How does an antibody grip a surface where exposed tryptophans and aliphatic side chains sit among serines, aspartates and open stretches of backbone? This loop-rich site on HypA, a hydrogenase maturation factor from Mycobacteriaceae, poses the problem of covering greasy groups without stranding polar ones. All structures and effects here come from a structure prediction model, and real binding may differ.

Target: MHELSLCEAIAGVVKDHADGRHVDVVRVRVGALRQVVPESLSFCWTLVRDAEDMPDAELELECVGAEVRCRACGGQSEITSPWSIWCPECDSSDVEVLHGNEFLVTSLDVS

Starting antibody Fv: VH: QVQLVESGGGVVQPGRSLRLSCASSGFTFSDYNMHWVRQPPGKGLEWVAFIHYDGILIYYSDSVKGRFTISRDNSKNTVYLQMNSLRAEDTALYYCARDEKEGGGGIVMAYWGQGTLVTVSS VL: EIVLTQSPSSLSASVQDRVTITCRASQVIKNRLAWFQQKPGKAPKLLIYAADNLQSGVPSRFRGSGSGTDFTLTISSLQPEDFATYYCQQYHEFPLTFGGGTKVDIK

A model of the two together, with the target as the first chain:
């Protein structure tokens, strides 16, 4: 499952930065183009956090939109579907990704 | 003059892994999106994976999602397909394909290699 | 995912016949349809993109038409080298999908 592998990656980053402290909250920024189902990621996190000895760690997700620049017309625009990458201005699929590919741990709350 | 050469195919047992490579020449590789497409013997074409020229935007067919990973190395003009947890239904000739930058808008598969055969059999 | 249904699945025709192959999409895909030709033992060859644009180097006897959900490939005068399998493919949204193919055989 794609979300399970992502949660394993999150857990690795969290362990490196928690320095043995108790993890209360993990904040993750996820771009729309990552094709992540938030509910599935949250569920997979409950499995991974238990396996990684962080049973109280809550996952907070920040979902950010996708922005592209069209190489055909030069326009910049947001796209609302990660499954279709067509420029809304000129109907070209020759696009450059500016934003929406984010996947990173942004902060931790520890105690 | 566009040339795509797939390699890395072979016979493997179910559950094993295999890595395919597609070496390219005759164009500026870093400007083009790339695809993998497969064809089981005697059957139709199935699109497998897409990777954008910057290596960030990636899509998979549902049949391989979670098991296969497409990647690219622009310094080597090569696209890869890492195939894990192989199943009998993954048996196919695997093609790499390049988009059509000028006419196809970055997605249409205008140029194809000759394929590399993957056989998954006990 | 978008399902493409080709008709017929196979046909037999003589040299110089007019051949028509259809492709129907399960949802609207605008003109984002391509046609490919494949001969045994060879890689697919792009014939038509954007429903009706002829790829460079493809003979003018090949013609694509349609938009929305209904598309047609026509070969106006079948030549010996046209006996092959033909596939439609949508690129409107991921995952990209192919039709099931139409085999064109000599009668």
């Amino acid at each position: 499952m794609h979300e399970l592998s992502l949660c394993e990656a999150i857990a690795g980053v969290v362990k490196d930065h928690a320095d043995g402290r108790h993890v209360d909250v993990v904040r993750v920024r996820v771009g729309a183009l990552r094709q992540v189902v938030p509910e599935s990621l949250s569920f997979c996190w409950t499995l991974v956090r238990d396996a990684e000895d962080m049973p109280d760690a809550e996952l907070e997700l920040e979902c950010v939109g996708a922005e592209v620049r069209c190489r055909a017309c030069g326009g910049q625009s947001e796209i609302t579907s990660p499954w279709s990458i067509w420029c809304p201005e000129c109907d070209s699929s020759d696009v450059e990704v500016l934003h929406g590919n984010e996947f990173l741990v942004t902060s931790l709350d520890v105690s | 003059q566009v040339q795509l050469v797939e390699s890395g195919g072979g016979v493997v047992q179910p559950g094993r892994s295999l890595r395919l490579s597609c070496a390219s020449s005759g164009f500026t590789f870093s400007d083009y999106n790339m695809h993998w497409v497969r064809q089981p013997p005697g059957k139709g074409l199935e699109w497998v994976a897409f990777i954008h020229y910057d290596g960030i935007l990636i899509y998979y067919s549902d049949s391989v999602k979670g098991r296969f990973t497409i990647s690219r190395d622009n310094s080597k003009n090569t696209v890869y397909l890492q195939m894990n947890s192989l199943r009998a239904e993954d048996t196919a000739l695997y093609y790499c394909a390049r988009d059509e930058k000028e006419g196809g808008g970055g997605i249409v598969m205008a140029y194809w290699g000759q394929g590399t055969l993957v056989t998954v059999s006990s | 995912e978008i399902v493409l249904t080709q008709s017929p699945s196979s046909l037999s025709a003589s040299v110089q016949d007019r051949v028509t192959i259809t492709c129907r999409a399960s949802q609207v895909i605008k003109n984002r349809l391509a046609w490919f030709q494949q001969k045994p033992g060879k890689a697919p060859k792009l014939l038509i993109y954007a429903a009706d644009n002829l790829q460079s180097g493809v003979p003018s006897r090949f013609r694509g038409s349609g938009s929305g959900t209904d598309f047609t490939l026509t070969i106006s005068s079948l030549q010996p080298e046209d006996f092959a399998t033909y596939y439609c493919q949508q690129y409107h949204e991921f995952p990209l999908t192919f039709g099931g193919g139409t085999k064109v055989d000599i009668k």

Numbering runs sequentially along each chain rather than following an antibody scheme. Antibody residues are marked heavy or light, and each mutant is compared with the parent sequence, the best design so far.

Problem: What does heavy Asp54→Asn + heavy Leu57→Gln do in CDR-H2?

Solution: Predicted affinity is about the same, and the parent sequence stays. Glutamine rests against target Leu33, Ile85 and Val97 as leucine did, suggesting that its methylenes can supply similar packing. Heavy position 54 only grazes the target either way.

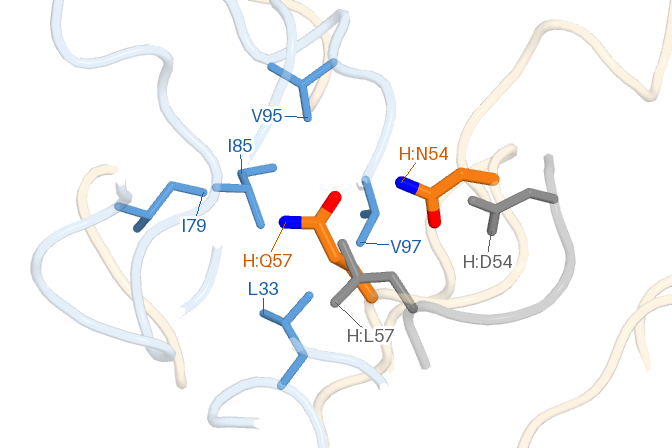
Heavy Asp54→Asn + Leu57→Gln near target Leu33, Ile85 and Val97, with old side chains gray, new ones orange and target residues blue. The close-ups each come from a single predicted structure, whose polar contacts are dashed; the description keeps to bonds found in a majority of the models.

Problem: How does heavy Tyr53→Asn + light Tyr91→Lys fare?

Solution: Predicted affinity increases, and both swaps are kept. In CDR-H2, asparagine largely gives up tyrosine's contact with target Arg71. In CDR-L3, ring packing against target Trp86 gives way to a hydrogen bond from the lysine's backbone. The pose shifts, and heavy Lys101 leaves target Arg71 for Asp94, which may relieve charge repulsion.

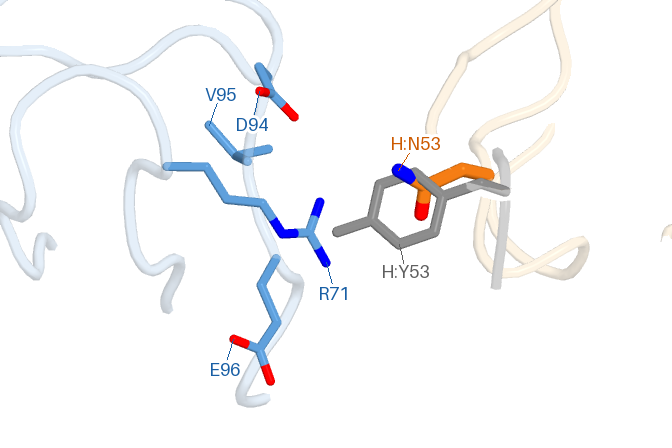
Heavy Tyr53→Asn near target Arg71 and Asp94.

Problem: What follows from heavy Tyr59→Lys + light Glu93→Thr?

Solution: Predicted affinity decreases sharply. The CDR-H2 tyrosine lies against target Gln35, Pro82, Trp83 and Ile85 and hydrogen-bonds to the Pro82 backbone, while the CDR-L3 glutamate touches Trp83. Disturbing this patch may be the cost, but the mutant cannot be placed reliably, so its contacts are unknown.

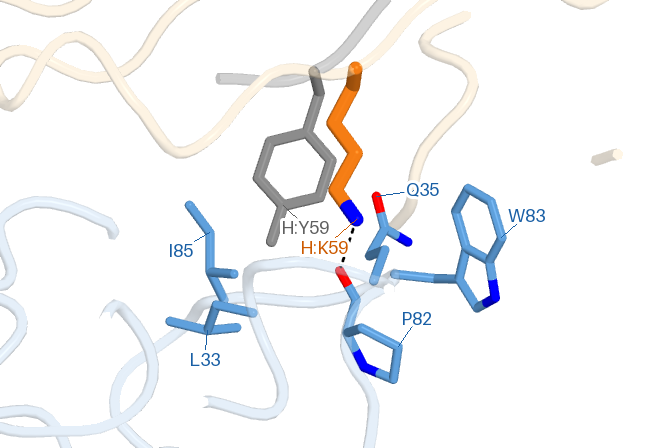
Heavy Tyr59→Lys near target Gln35, Pro82 and Trp83.

Problem: What about heavy Asp54→His + heavy Tyr59→Ser?

Solution: This pair is predicted to weaken binding greatly, leaving no trustworthy pose. Serine is probably too short to cover tyrosine's patch, and histidine may not preserve the aspartate's hydrogen bond to target Asn101.

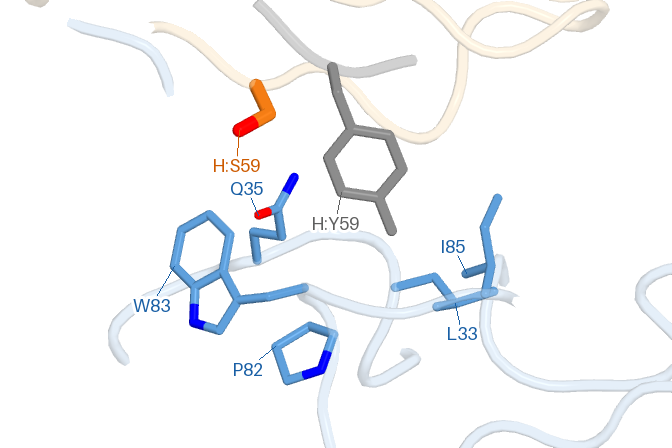
Heavy Tyr59→Ser near target Pro82, Trp83 and Ile85.

Problem: How does the interface respond to heavy Asn33→Leu + heavy Phe50→Asn?

Solution: Predicted affinity decreases steeply, and the binding geometry becomes uncertain. Leucine's side chain cannot replace the CDR-H1 asparagine's hydrogen bond to the target Ser93 backbone. In CDR-H2, a small amide presumably covers target Ile85 less well than phenylalanine.

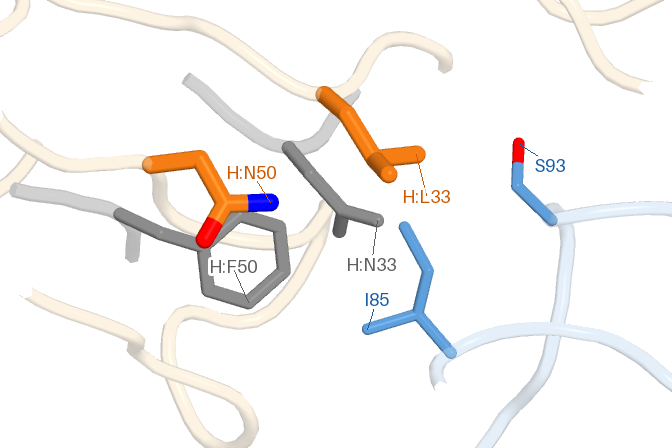
Heavy Asn33→Leu + Phe50→Asn near target Ile85 and Ser93.

Problem: What happens with heavy Asp99→Gln + light Phe94→Ser?

Solution: The mutant is predicted to weaken binding and has no dependable pose. In the parent sequence, the CDR-H3 aspartate hydrogen-bonds to target Ser93, and the CDR-L3 phenylalanine nestles among target Trp83, Ile85 and Trp86. Serine could keep phenylalanine's backbone hydrogen bond to Trp83, but hardly its packing.

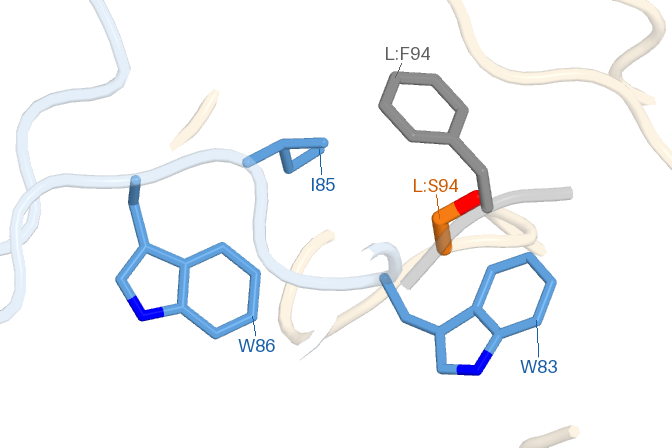
Light Phe94→Ser near target Trp83, Ile85 and Trp86.

Problem: What does adding a ring to CDR-H3 with heavy Gly105→Tyr do?

Solution: Predicted affinity is essentially unchanged, so glycine stays. Glycine brushes target Asp91, and tyrosine merely skims Cys90 and Asp91, apparently finding little to bury itself against.

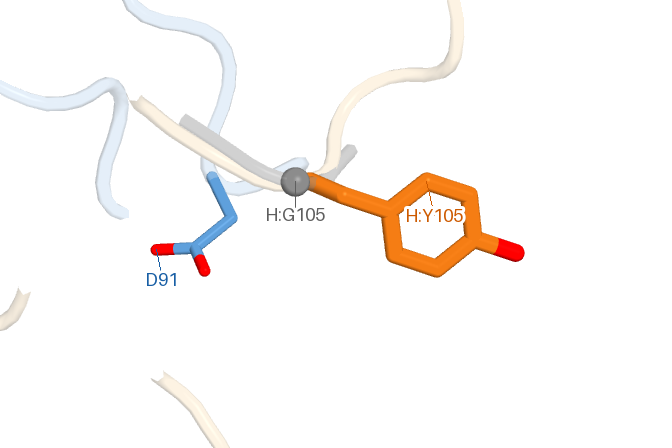
Heavy Gly105→Tyr near target Asp91.

Problem: And a ring in CDR-H1, with heavy Asn33→Phe?

Solution: Predicted affinity decreases. The mutant's placement is uncertain, but a phenyl ring cannot reproduce asparagine's hydrogen bond to the target Ser93 backbone. Together with the earlier leucine mutant, this lone swap suggests that the position prefers a polar side chain.

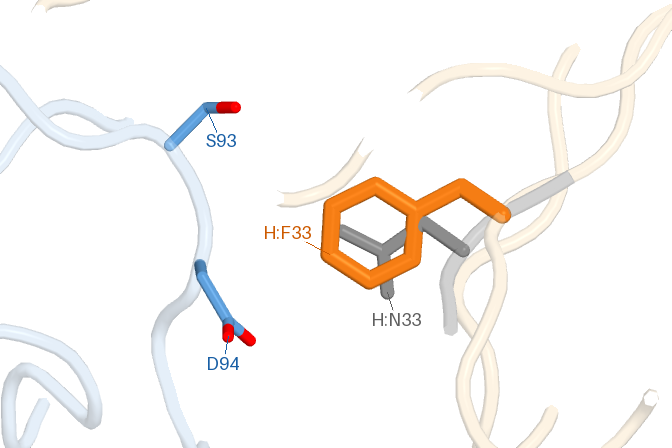
Heavy Asn33→Phe near target Ser93 and Asp94.

Problem: How does heavy Tyr59→Arg fare?

Solution: It is predicted to strengthen binding and joins the parent sequence. Arginine keeps contact with target Gln35, releases Pro82, Trp83 and Ile85, and hydrogen-bonds to the Leu33 backbone. Its long reach and guanidinium donors may suit that backbone, outweighing hydrogen bonds lost at heavy Ile58 and light His92. Lysine and serine lack this group, though both were tested alongside other swaps.

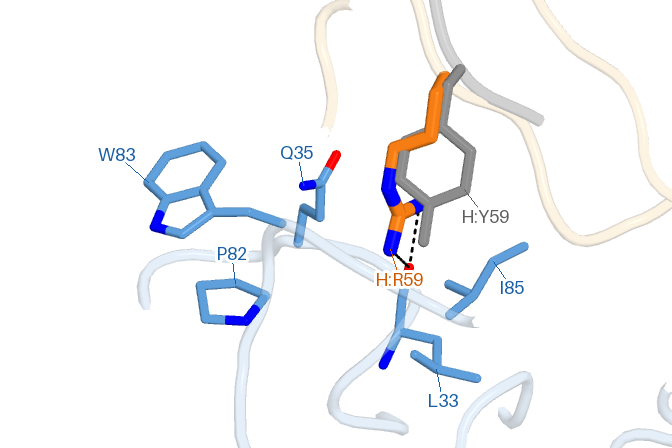
Heavy Tyr59→Arg near target Leu33, Gln35 and Pro82.

Problem: What comes of heavy Leu57→Ile + heavy Glu100→Asn?

Solution: Predicted affinity decreases sharply. Isoleucine keeps leucine's contacts with target Leu33 and Ile85 and adds Val97, while the CDR-H3 swap removes only a glancing touch on target Ser93. Heavy Asp54 loses its hydrogen bond to target Asn101, but other contacts form, so the size of the drop is not readily explained.

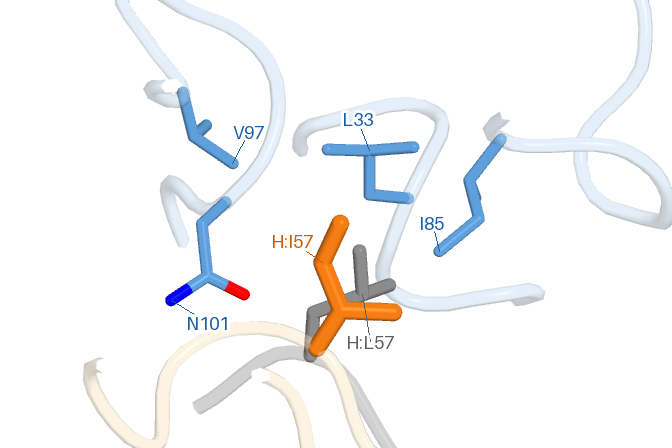
Heavy Leu57→Ile near target Leu33, Ile85 and Val97.

Problem: What is the effect of heavy Arg59→Tyr + light Lys30→Ser?

Solution: Binding is predicted to weaken. Tyrosine regains its old patch around target Pro82 but forfeits the bond to the Leu33 backbone. Neither residue at light position 30, in CDR-L1, makes lasting contact, so losing arginine is the likelier cause.

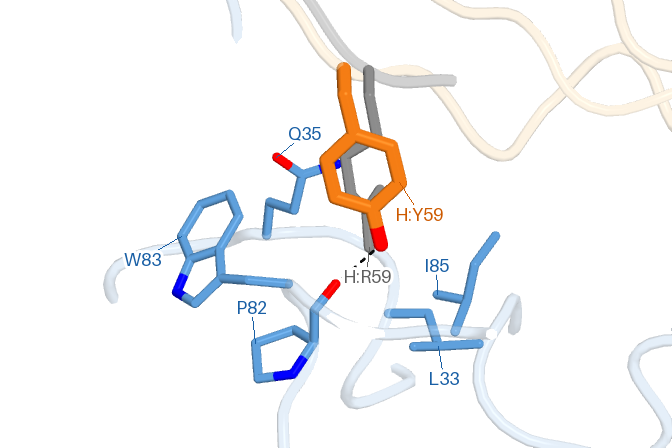
Heavy Arg59→Tyr near target Leu33, Gln35 and Pro82.

Problem: How does CDR-H2 take heavy Ile56→Val + heavy Ile58→Glu?

Solution: Predicted affinity decreases, for reasons the contacts do not reveal. Valine meets target Asn101 just as isoleucine does, and heavy position 58 has no consistent partner on the target before or after.

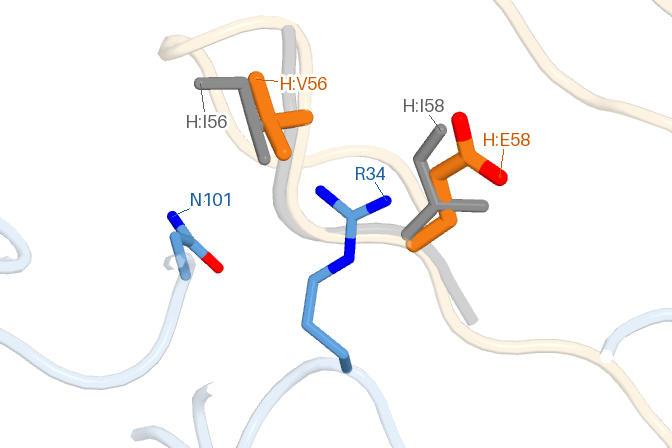
Heavy Ile56→Val + Ile58→Glu near target Arg34 and Asn101.

Problem: What does heavy Leu57→Thr + light Lys91→Arg change?

Solution: Predicted affinity holds level, and neither swap is kept. Threonine still touches target Ile85 and trades Leu33 packing for a hydrogen bond to Asn101. Arginine reproduces lysine's current contacts, packing and hydrogen bonding with target Trp86 and bonding to the Asp91 backbone, so either long cation seems to fit.

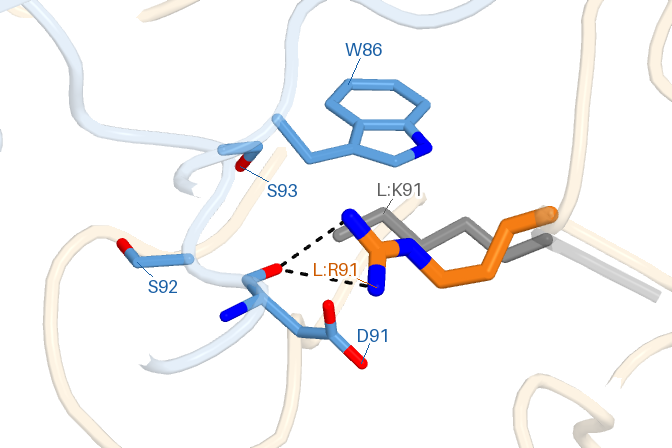
Light Lys91→Arg near target Trp86 and Asp91.

Problem: Where does heavy Ile56→Tyr + heavy Leu57→Ala lead?

Solution: To a large decrease in predicted affinity. Tyrosine retains isoleucine's contact with target Asn101, but alanine loses Leu33 and scarcely reaches Ile85. Uncovering that hydrophobic patch is a plausible cause, although the added ring may contribute.

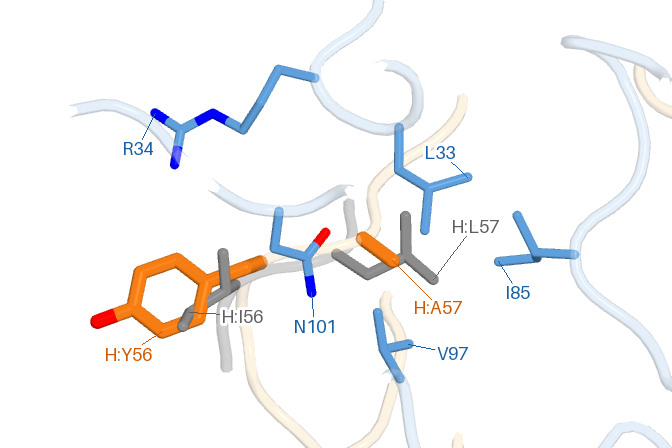
Heavy Ile56→Tyr + Leu57→Ala near target Leu33, Ile85 and Asn101.

Problem: What comes of heavy Leu57→Ile + light Lys30→Ser?

Solution: Predicted affinity increases, and this mutant becomes the parent sequence. Isoleucine holds target Leu33 and Ile85 and adds Asn101, while light position 30 still lacks a stable contact. Heavy Phe50 and Val108 now reach target Trp86, and heavy Ile56 meets target Arg34. This broader packing may explain the gain. The result also casts suspicion on heavy Glu100→Asn in the earlier pairing, though none of these swaps is tested alone.

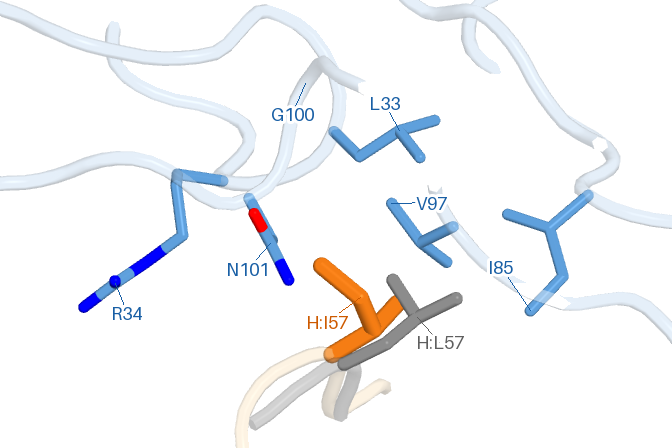
Heavy Leu57→Ile near target Leu33, Ile85 and Asn101.

Problem: What about heavy Asp54→Trp + heavy Gly105→Asp?

Solution: The pair is predicted to weaken binding severely, and no reliable complex emerges. Bulky tryptophan probably disrupts the hydrogen bond to target Asn101. The new aspartate replaces a glycine that grazes target Cys90, and might be repelled by neighbouring Asp91.

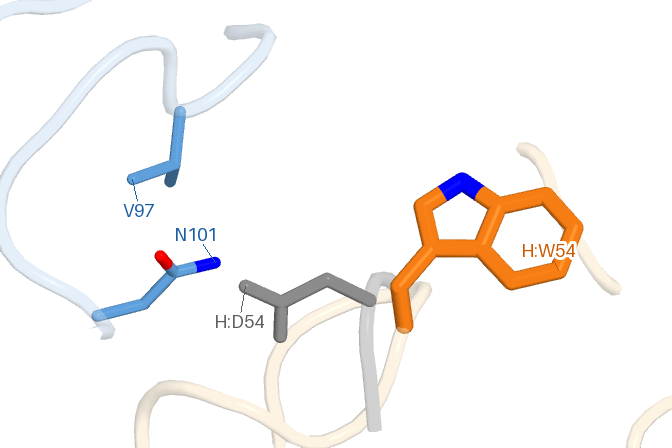
Heavy Asp54→Trp, overlaid on the parent sequence's pose, near target Val97 and Asn101.

Problem: What does the reversal light Lys91→Tyr do?

Solution: Predicted affinity decreases greatly, so lysine stays. The mutant's pose is unresolved, but tyrosine also touches target Trp86 in the starting design. Lysine's advantage may therefore lie in its charge and its hydrogen bond to the target Asp91 backbone.

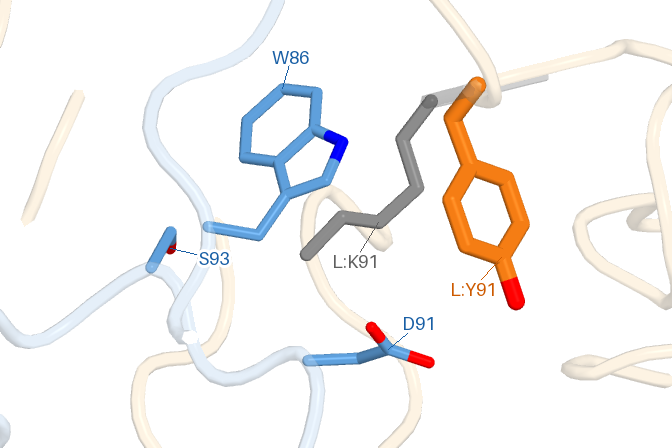
Light Lys91→Tyr near target Trp86, Asp91 and Ser93.

The best design overall carries heavy Tyr53→Asn + heavy Leu57→Ile + heavy Tyr59→Arg + light Lys30→Ser + light Tyr91→Lys. Its predicted affinity is far above that of the start, with moderate confidence in the modelled interface.

Final antibody Fv: VH: QVQLVESGGGVVQPGRSLRLSCASSGFTFSDYNMHWVRQPPGKGLEWVAFIHNDGIIIRYSDSVKGRFTISRDNSKNTVYLQMNSLRAEDTALYYCARDEKEGGGGIVMAYWGQGTLVTVSS VL: EIVLTQSPSSLSASVQDRVTITCRASQVISNRLAWFQQKPGKAPKLLIYAADNLQSGVPSRFRGSGSGTDFTLTISSLQPEDFATYYCQQKHEFPLTFGGGTKVDIK

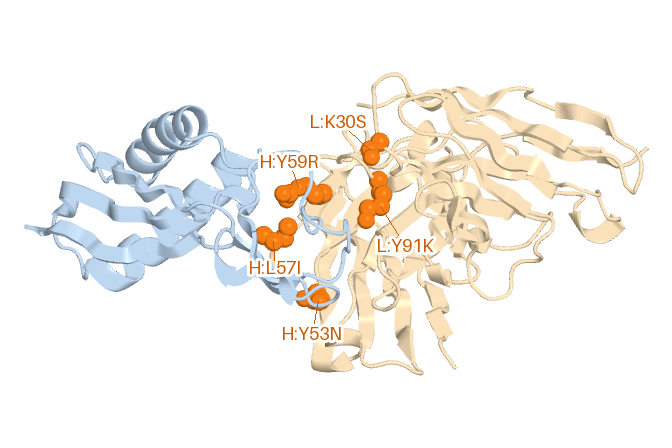
The final complex, with the target pale blue, the antibody pale orange and side chains that differ from the start as orange spheres.

For this target, the predictions favor a hydrophobic center bordered by hydrogen bonds, many of them to backbone. Aromatic heavy Phe50 and light Phe94, with aliphatic heavy Ile57 and Val108, cover target Leu33, Ile85 and Trp86. Single swaps give the clearest support to three polar residues: arginine at heavy 59 for the target Leu33 backbone, lysine at light 91 for target Trp86 and Asp91 (arginine may also serve), and asparagine at heavy 33 for the target Ser93 backbone. Heavy Asp54 adds a hydrogen bond to target Asn101, and light Arg32 forms a salt bridge with target Asp91.

The predictions argue against a hydrophobic side chain at heavy 33 and a return to tyrosine at light 91 or heavy 59. More tentatively, because the evidence comes from paired swaps, they discourage rings at heavy 54, alanine at heavy 57, losing heavy Glu100, and trading either central phenylalanine for a small polar residue.